Q: What is the starting point?

A: A nanobody set against a bacterial ankyrin repeat protein. All structures and binding effects here are predictions from computer-built interfaces, not measurements.

Q: Here are the sequences, with residues numbered consecutively along each chain rather than by an antibody scheme.

Target: MAQENPYLLHILIRNLNQDNLEGSLEKIRKLLEKSPNCVNRQDETGNTPLHYLAGLQPHKPGPRITVFASPVKTRRGVHPDDLQNLASELITTHGADPNLKNKTGLLPVDLLSSDSVEFNKILSSPPNSPPRSPISASA

Starting nanobody: EVQLVESGGGLVQAGGSLGLSCSASGLDYPFILMGWYRQAPGKQREFVARIPINGRTEYADTVKGRFTISRDNAKNTVYLQMNSLKPEDTAVYYCSSEDFDFRTYWGQGTLVTVSS

Folding the sequences together gives this model.
Amino acid sequence: MAQENPYLLHILIRNLNQDNLEGSLEKIRKLLEKSPNCVNRQDETGNTPLHYLAGLQPHKPGPRITVFASPVKTRRGVHPDDLQNLASELITTHGADPNLKNKTGLLPVDLLSSDSVEFNKILSSPPNSPPRSPISASA
Amino acid sequence: EVQLVESGGGLVQAGGSLGLSCSASGLDYPFILMGWYRQAPGKQREFVARIPINGRTEYADTVKGRFTISRDNAKNTVYLQMNSLKPEDTAVYYCSSEDFDFRTYWGQGTLVTVSS
């Protein structure tokens, strides 16, 4: 059972930009048709594909100096609407779970600023309400 | 090159208050996560508080109600307000951050000493 890369979905999302958006969306959809289990796979950092998608939403750069000497990726060409539409599709069509925490305890929604009202709504929609009993003291 | 520099450490009497800050340079974007850890002499480094970019704070049980974490994304700075300090809070306090590539960065630490 040769498996190419179990994290190909993570890579496709992580590398989205305005030049590759349409082609990458097609690859993402084909990948999910073949391998639907990858939608909630957690990598070495515990990140799901939704973590990487939420992490593409650039915050406003400060009014200060912009420095591009580091490997920090600036994805300014991908409109927030396109990221939000993909997140909604991953959740509603492909069963992505926005409630999985990575190894530092972050949910995908934790990577968004409060200014991202619609994206916050999409990533905050629980599939079912968790129990609120005392045994959920981990809450 | 990302650099984190803590400040505000010092000597304070038990029951007192102290504010720490940590300024980041070398990155034009806010970090997805900023936080504080501490290491007392002869002990392992332990989690104190963290604040993601969305402001959903989390605290260690030992500091809840006494410590408050906050951040200023325009200055790329995280703060720790420490109230009702105890001798057990004596430690070197380390600033931490995580960028949008999920890389973790550490400061060099600032010493907080709480005397009886």
């Amino acid at each position: 059972m040769a498996q190419e890369n179990p994290y190909l979905l993570h890579i496709l999302i992580r590398n989205l930009n305005q030049d590759n958006l349409e082609g990458s969306l097609e690859k993402i959809r084909k990948l999910l048709e073949k391998s639907p289990n990858c939608v909630n796979r957690q990598d070495e950092t515990g990140n799901t594909p939704l973590h990487y998608l939420a992490g593409l939403q650039p915050h406003k750069p400060g009014p200060r100096i912009t420095v591009f000497a580091s490997p920090v990726k600036t994805r300014r060409g991908v409109h927030p609407d396109d990221l939000q539409n993909l997140a909604s599709e991953l959740i509603t069509t492909h069963g992505a779970d926005p409630n999985l925490k990575n190894k530092t305890g972050l949910l995908p929604v934790d990577l968004l600023s409060s200014d991202s009202v619609e994206f916050n709504k999409i990533l905050s929609s629980p599939p079912n309400s968790p129990p609120r009993s005392p045994i959920s003291a981990s809450a | 090159e990302v650099q984190l520099v803590e400040s505000g450490g010092g000597l304070v009497q038990a029951g007192g208050s102290l504010g720490l800050s940590c300024s980041a340079s070398g990155l034009d974007y806010p970090f997805i996560l900023m936080g504080w850890y501490r290491q007392a002499p002869g002990k392992q480094r332990e989690f104190v508080a963290r604040i993601p970019i969305n402001g959903r704070t989390e605290y260690a049980d030992t500091v809840k109600g006494r410590f408050t974490i906050s951040r200023d994304n325009a200055k790329n700075t995280v703060y720790l307000q420490m109230n009702s300090l105890k001798p057990e809070d004596t430690a070197v306090y380390y600033c931490s951050s995580e960028d949008f590539d999920f890389r973790t960065y550490w400061g060099q630490g600032t010493l907080v000493t709480v005397s009886s």

How does the nanobody sit?

A: In CDR1, I32 and L33 rest against target L106, I32 also meets target L111, and D28 lies against target T66. In CDR2, P52 contacts target L106 and D110, and I53 contacts target H59 and L111. Target D110 takes a hydrogen bond from binder N54 and a salt bridge from binder R56. In CDR3, E98 hydrogen-bonds to target T104, F100 covers target G55, and F102 nestles among target N47, Y52 and L111.

Q: What does R103M do in the binder's CDR3?

A: The arginine only grazes target P71. The variant scores level with the parent sequence, which stays as it is. Methionine finds no lasting contact, so this position appears to contribute little.

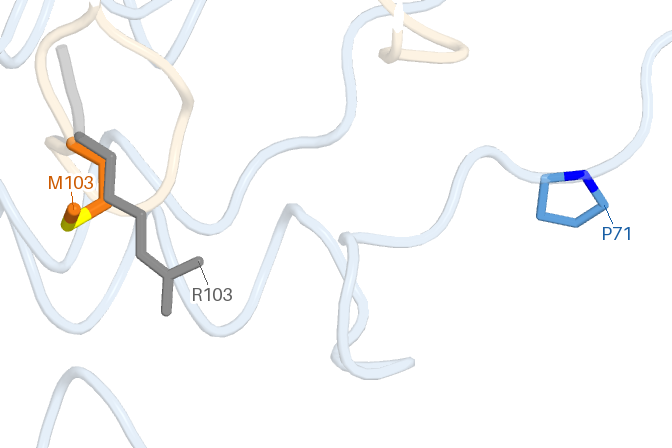
R103M beside target P71, with the old side chain gray, the new one orange and target residues blue. Dashes in these pictures mark polar contacts in a single prediction; the text counts only contacts that most of the models share.

Q: And L33H, in CDR1?

A: L33 lies against target L106. The variant is less likely to bind, by the model. Histidine reaches target T104 and L106, and binder F100 gains a backbone hydrogen bond to target R75. However, binder I32 leaves target L106, I53 leaves target H59, and E98 loses its hydrogen bond. A polar ring probably suits this greasy spot poorly and unsettles its neighbours.

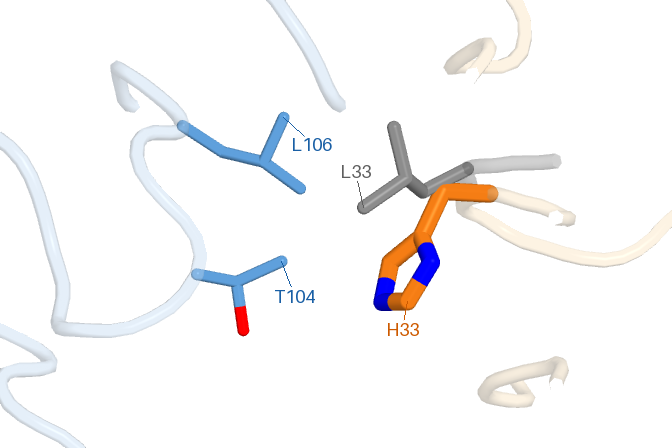
L33H with target T104 and L106.

Q: What about D101T, in CDR3?

A: The aspartate brushes target R14, P71 and V72. This variant scores below the parent sequence. Threonine keeps only a faint touch on R14. Losing a negative charge near that arginine may matter, though such light contacts hardly settle it.

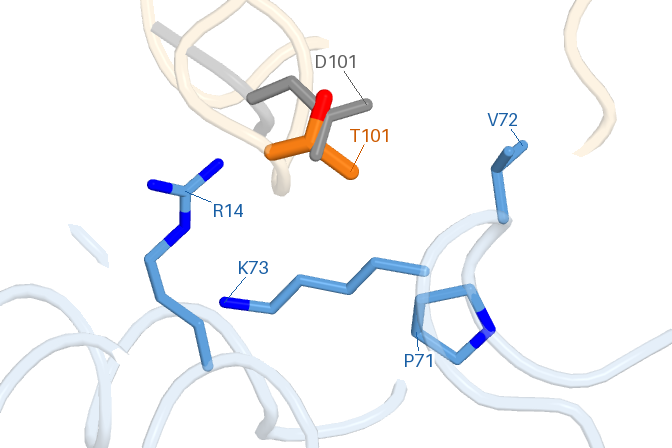
D101T near target R14, P71, V72 and K73.

Q: How does I53T fare in CDR2?

A: I53 sits against target H59 and L111. With threonine, the design is less likely to bind, by the model. The new residue just skims target D110, L111 and L112, and binder I32 loses target L106. A smaller, more polar side chain seems unable to supply the same hydrophobic contact.

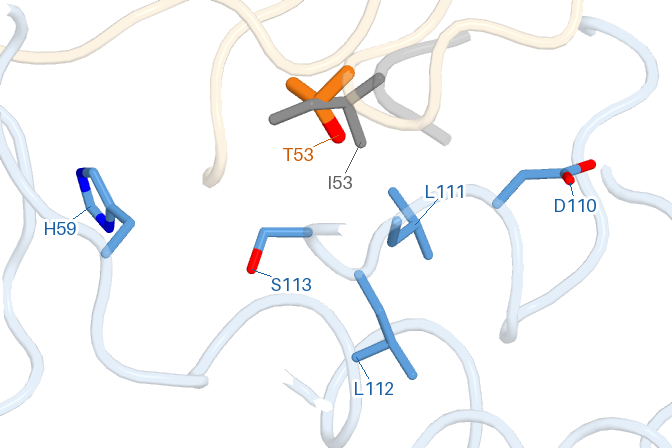
I53T among target H59, D110, L111, L112 and S113.

Q: What happens with D101G?

A: This removes the side chain that brushes target R14, P71 and V72. The variant scores far below the parent sequence, and the model cannot place it reliably. Like threonine, glycine drops the charge, and it may also loosen CDR3, which could explain the larger penalty.

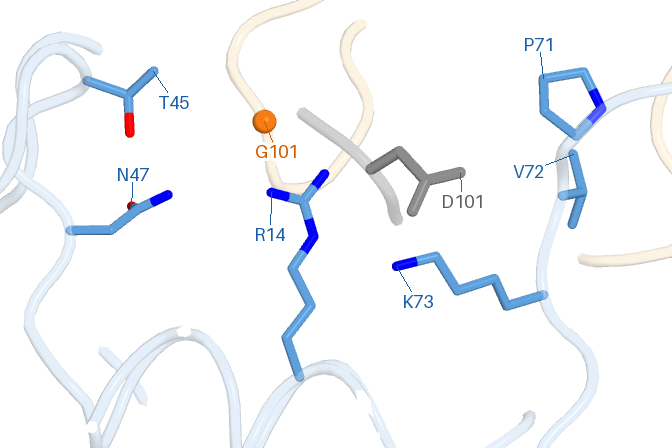
D101G laid onto the earlier design's pose, near target R14, N47 and P71.

Q: And N54H, in CDR2?

A: N54 lies against target D110 and hydrogen-bonds to it. The variant is far less likely to bind, by the model. No dependable pose emerges, so the cause is uncertain, but the ring may be too bulky for this turn of the loop.

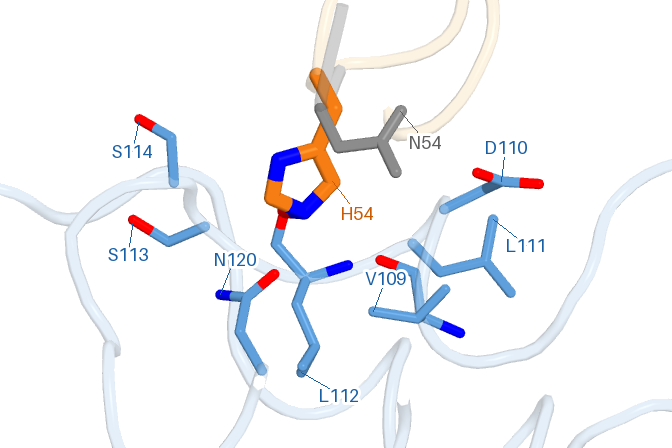
N54H beside the target stretch from V109 to S114.

Q: What does F102T do?

A: This CDR3 phenylalanine fits among target N47, Y52 and L111. The variant falls far below the parent sequence in score and has no trustworthy placement. Threonine presumably cannot fill the space or replace the broad hydrophobic face of the ring.

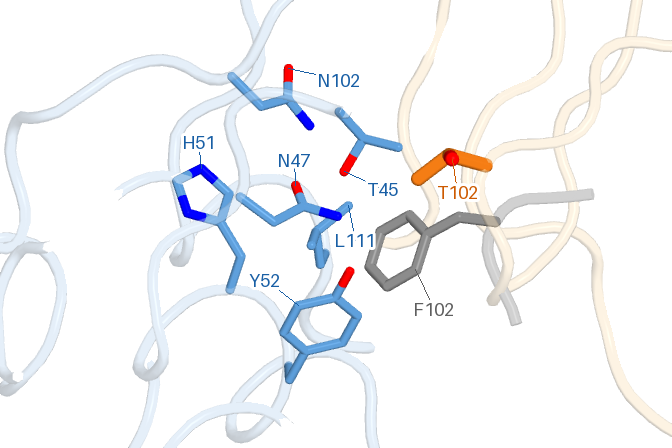
F102T with target N47, H51, Y52 and L111.

Q: How about I32A, in CDR1?

A: I32 rests against target L106 and L111. The variant scores above the parent sequence and takes its place. Alanine only lightly touches target D110 and L111, while binder F100 now reaches L111. Trimming the side chain plausibly lets CDR3 settle closer, so a residue in contact is not necessarily a helpful one.

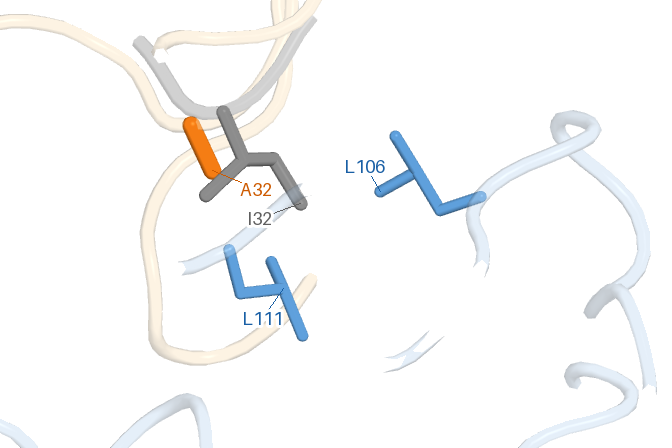
I32A with target L106 and L111.

Q: With A32 in place, what does P52V do?

A: This CDR2 proline contacts target L106 and D110. By the model, the variant is much less likely to bind. Valine meets the same two residues, but the pose shifts and binder L33 loses target L106. With the loop's other residues unchanged, proline may be needed to hold its shape.

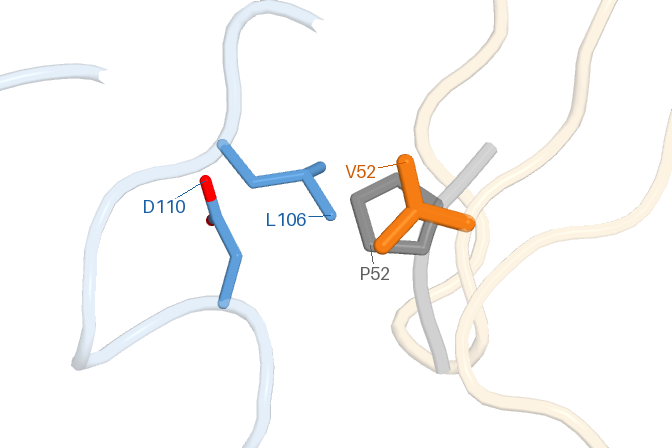
P52V with target L106 and D110.

Q: And D28G, in CDR1?

A: In the current parent sequence, D28 just grazes target P61 and R64. The variant is about as likely to bind, by the model, and is not kept. Glycine makes no consistent contact, which suggests the aspartate adds little.

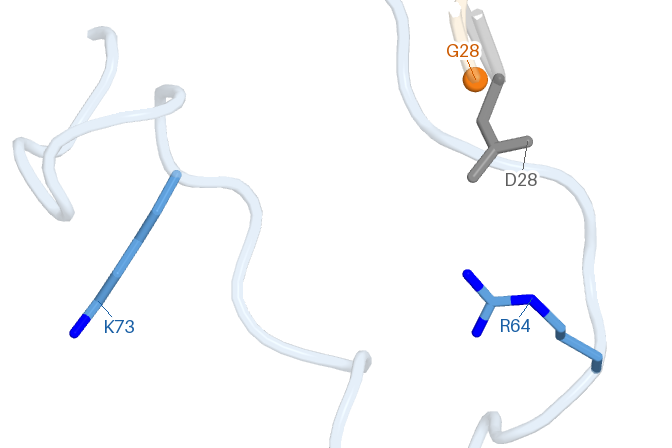
D28G near target R64 and K73.

Q: What comes of E98T, in CDR3?

A: E98 lies against target T104 and hydrogen-bonds to it. The score is essentially unchanged, so the parent sequence stands. Threonine has no regular partner on the target. The hydrogen bond is apparently dispensable, perhaps because it only just repays the cost of drawing a charged group out of water.

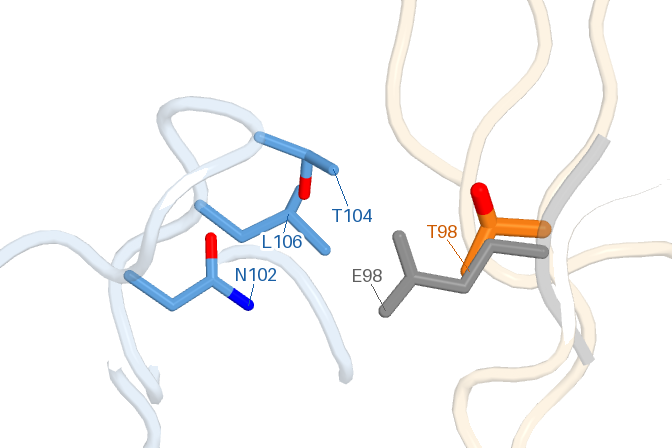
E98T near target N102, T104 and L106.

Q: What about F100W?

A: Here binder F100 contacts target H59 and L111. The variant scores below the parent sequence. Tryptophan keeps both and adds target G55, so the contacts do not explain the drop. The larger ring may simply fit less comfortably.

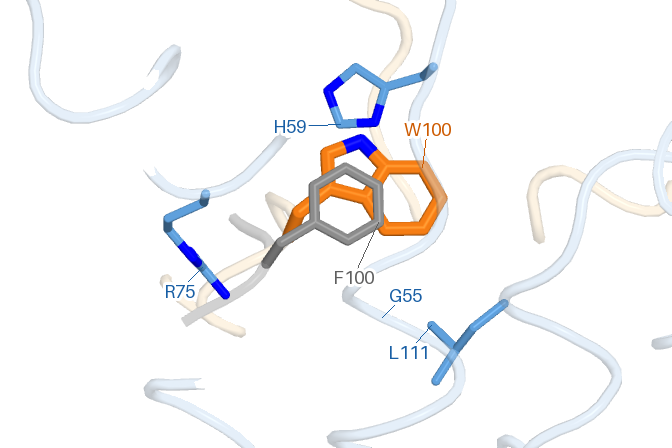
F100W with target G55, H59, R75 and L111.

Q: And E98M?

A: This again replaces the glutamate bonded to target T104. The variant is more likely to bind, by the model, and becomes the parent sequence. Methionine lightly touches target T104, L106 and L111. Since threonine also removes the charge without a gain, the benefit probably comes from a long nonpolar side chain reaching toward the leucines.

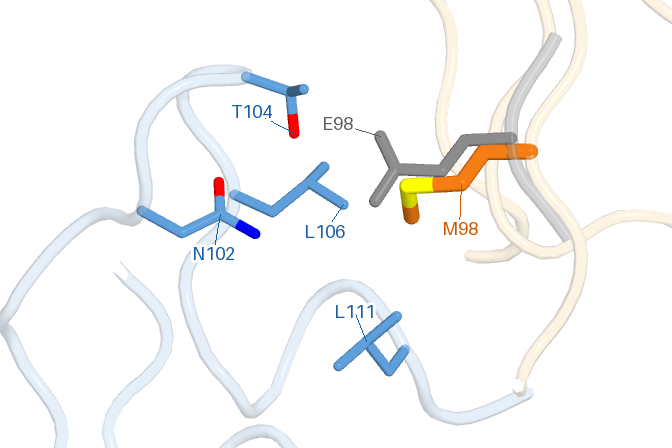
E98M with target N102, T104, L106 and L111.

Q: On the parent sequence with A32 and M98, what do D28G, N54Q and F100D do together?

A: D28 has no lasting contact, and N54 hydrogen-bonds to target D110. F100 lies against target G55 and L111, with a backbone hydrogen bond to target R75. The variant scores far below the parent sequence and cannot be positioned with confidence. D28G made no difference earlier, so suspicion falls on the longer side chain at 54 or the charge replacing a hydrophobic ring at 100, but the two cannot be separated.

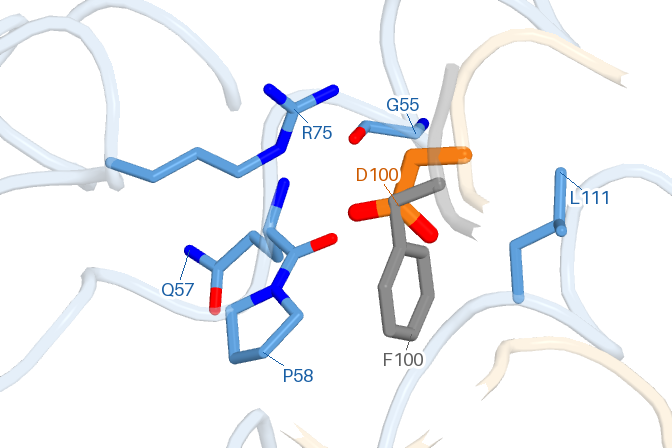
F100D laid onto the earlier design's pose, with target G55, P58, R75 and L111.

Q: What about P52F, I53S and F102Y?

A: Binder P52 contacts target L106 and D110, I53 meets target L111 and L112, and F102 sits among target N47, H51, Y52 and L111. The combination is far less likely to bind, by the model, and no reliable pose appears. Bulk at 52, lost hydrophobic surface at 53 or an added hydroxyl at 102 could each contribute.

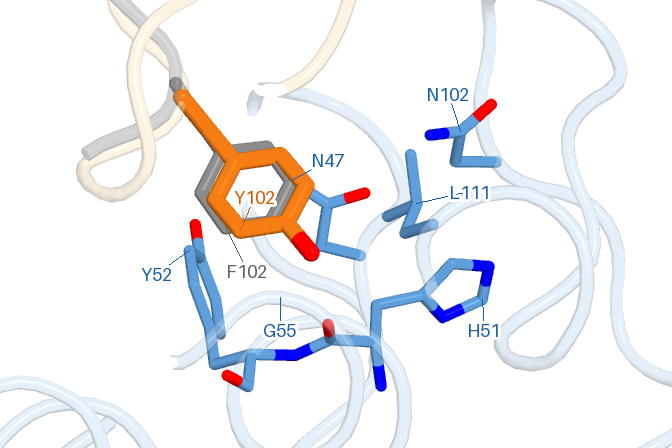
F102Y among target N47, H51, Y52 and L111.

Q: And R50M, I53G and F100Y?

A: R50, in CDR2, lies against target T104 and hydrogen-bonds to its backbone. I53 meets target L111 and L112, while F100 contacts target G55, L111 and R75. This variant scores well below the parent sequence, a large drop that leaves its placement uncertain. Methionine cannot make the arginine's hydrogen bond, glycine offers no side chain and tyrosine adds polarity, but no single edit can be blamed.

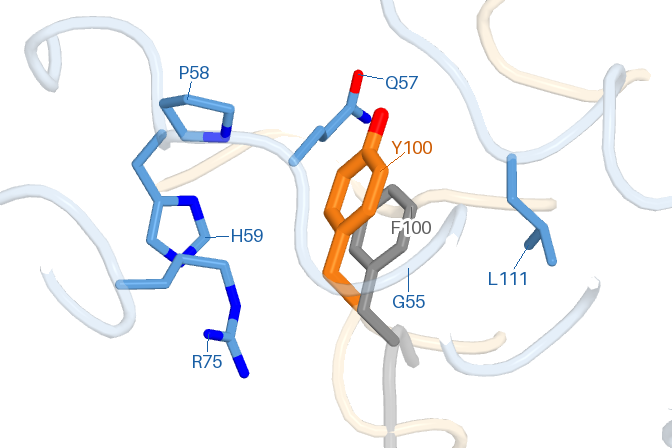
F100Y with target G55, P58, H59, R75 and L111.

Q: How do P30G, P52V and N54G fare?

A: P30, in CDR1, has no stable contact. P52 touches target L106 and D110, and N54 hydrogen-bonds to target D110. The variant scores above the parent sequence, and all three edits carry forward.

G30 stays clear of the target, V52 rests against target D110, and G54 skims target L112, S113 and S114. Binder I53 gains target S113, and M98 settles against target L106 as L33 leaves it. Binder R56 loses a hydrogen bond to the backbone of target G105, but also moves away from the like charge of target K101. P52V alone scored far lower on an earlier parent sequence, so context matters. Glycine at 54 may let the loop accommodate valine, though no edit can take sole credit.

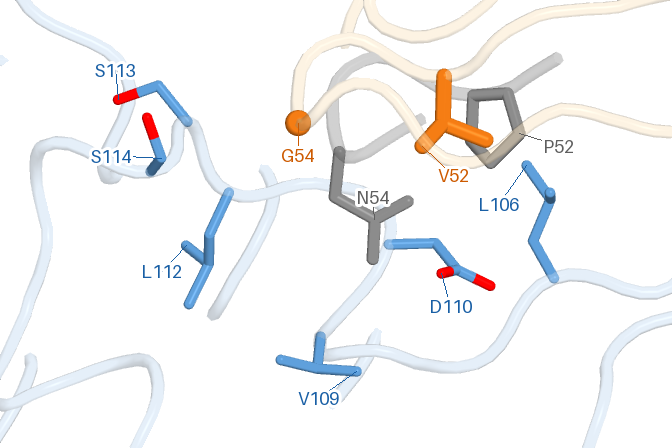
N54G and P52V with target L106, D110, L112, S113 and S114.

Q: What do D28G, Y29G and G54N do from there?

A: D28 grazes target K60, Y29 in CDR1 spreads across target P58, H59, K60 and R75, and G54 skims target L112 to S114. The variant is much less likely to bind, by the model. G28 has no persistent contact, G29 only brushes target H59, and N54 does not recover its hydrogen bond to target D110. Binder R50 also stops resting against target T104. Losing the tyrosine's broad contact is a likely cause, although asparagine may also sit badly near V52.

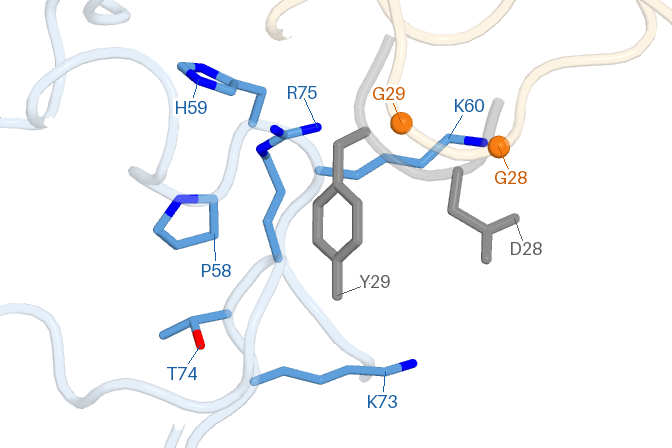
Y29G and D28G near target P58, H59, K60 and R75.

Q: Which design comes out best overall?

A: The one carrying P30G, I32A, P52V, N54G and E98M. It scores far above the starting design, and its predicted interface is confident.

Its sequence: EVQLVESGGGLVQAGGSLGLSCSASGLDYGFALMGWYRQAPGKQREFVARIVIGGRTEYADTVKGRFTISRDNAKNTVYLQMNSLKPEDTAVYYCSSMDFDFRTYWGQGTLVTVSS

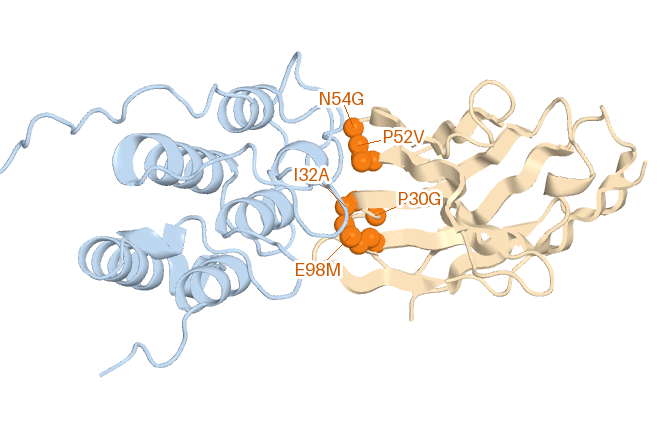
The final complex, with the target pale blue, the binder pale orange and side chains that differ from the start as orange spheres.

Q: What does this target want from a binder?

A: The predictions favor hydrophobic side chains around target L106 and L111. Binder F102 fits among target N47, H51, Y52 and L111, and F100 spans target G55, P58, R75 and L111. I53 covers target L111 to S113, and M98 reaches target L106. Further out, binder Y29 lays its ring across target P58 to K60 and R75.

Complementary polar groups complete the modelled interface. Binder R56 pairs with target D110, and R50 hydrogen-bonds to the backbone of target T104. Binder D101 forms a salt bridge with target R75 and a backbone hydrogen bond to target R14.

The predictions also favor a small residue at binder position 32, and valine at 52 only in the company of glycines at 30 and 54. They argue against small polar residues at 53 or 102, histidine at 33 or 54, tryptophan at 100 and giving up the aspartate at 101. Binder positions 28 and 103 appear to matter little.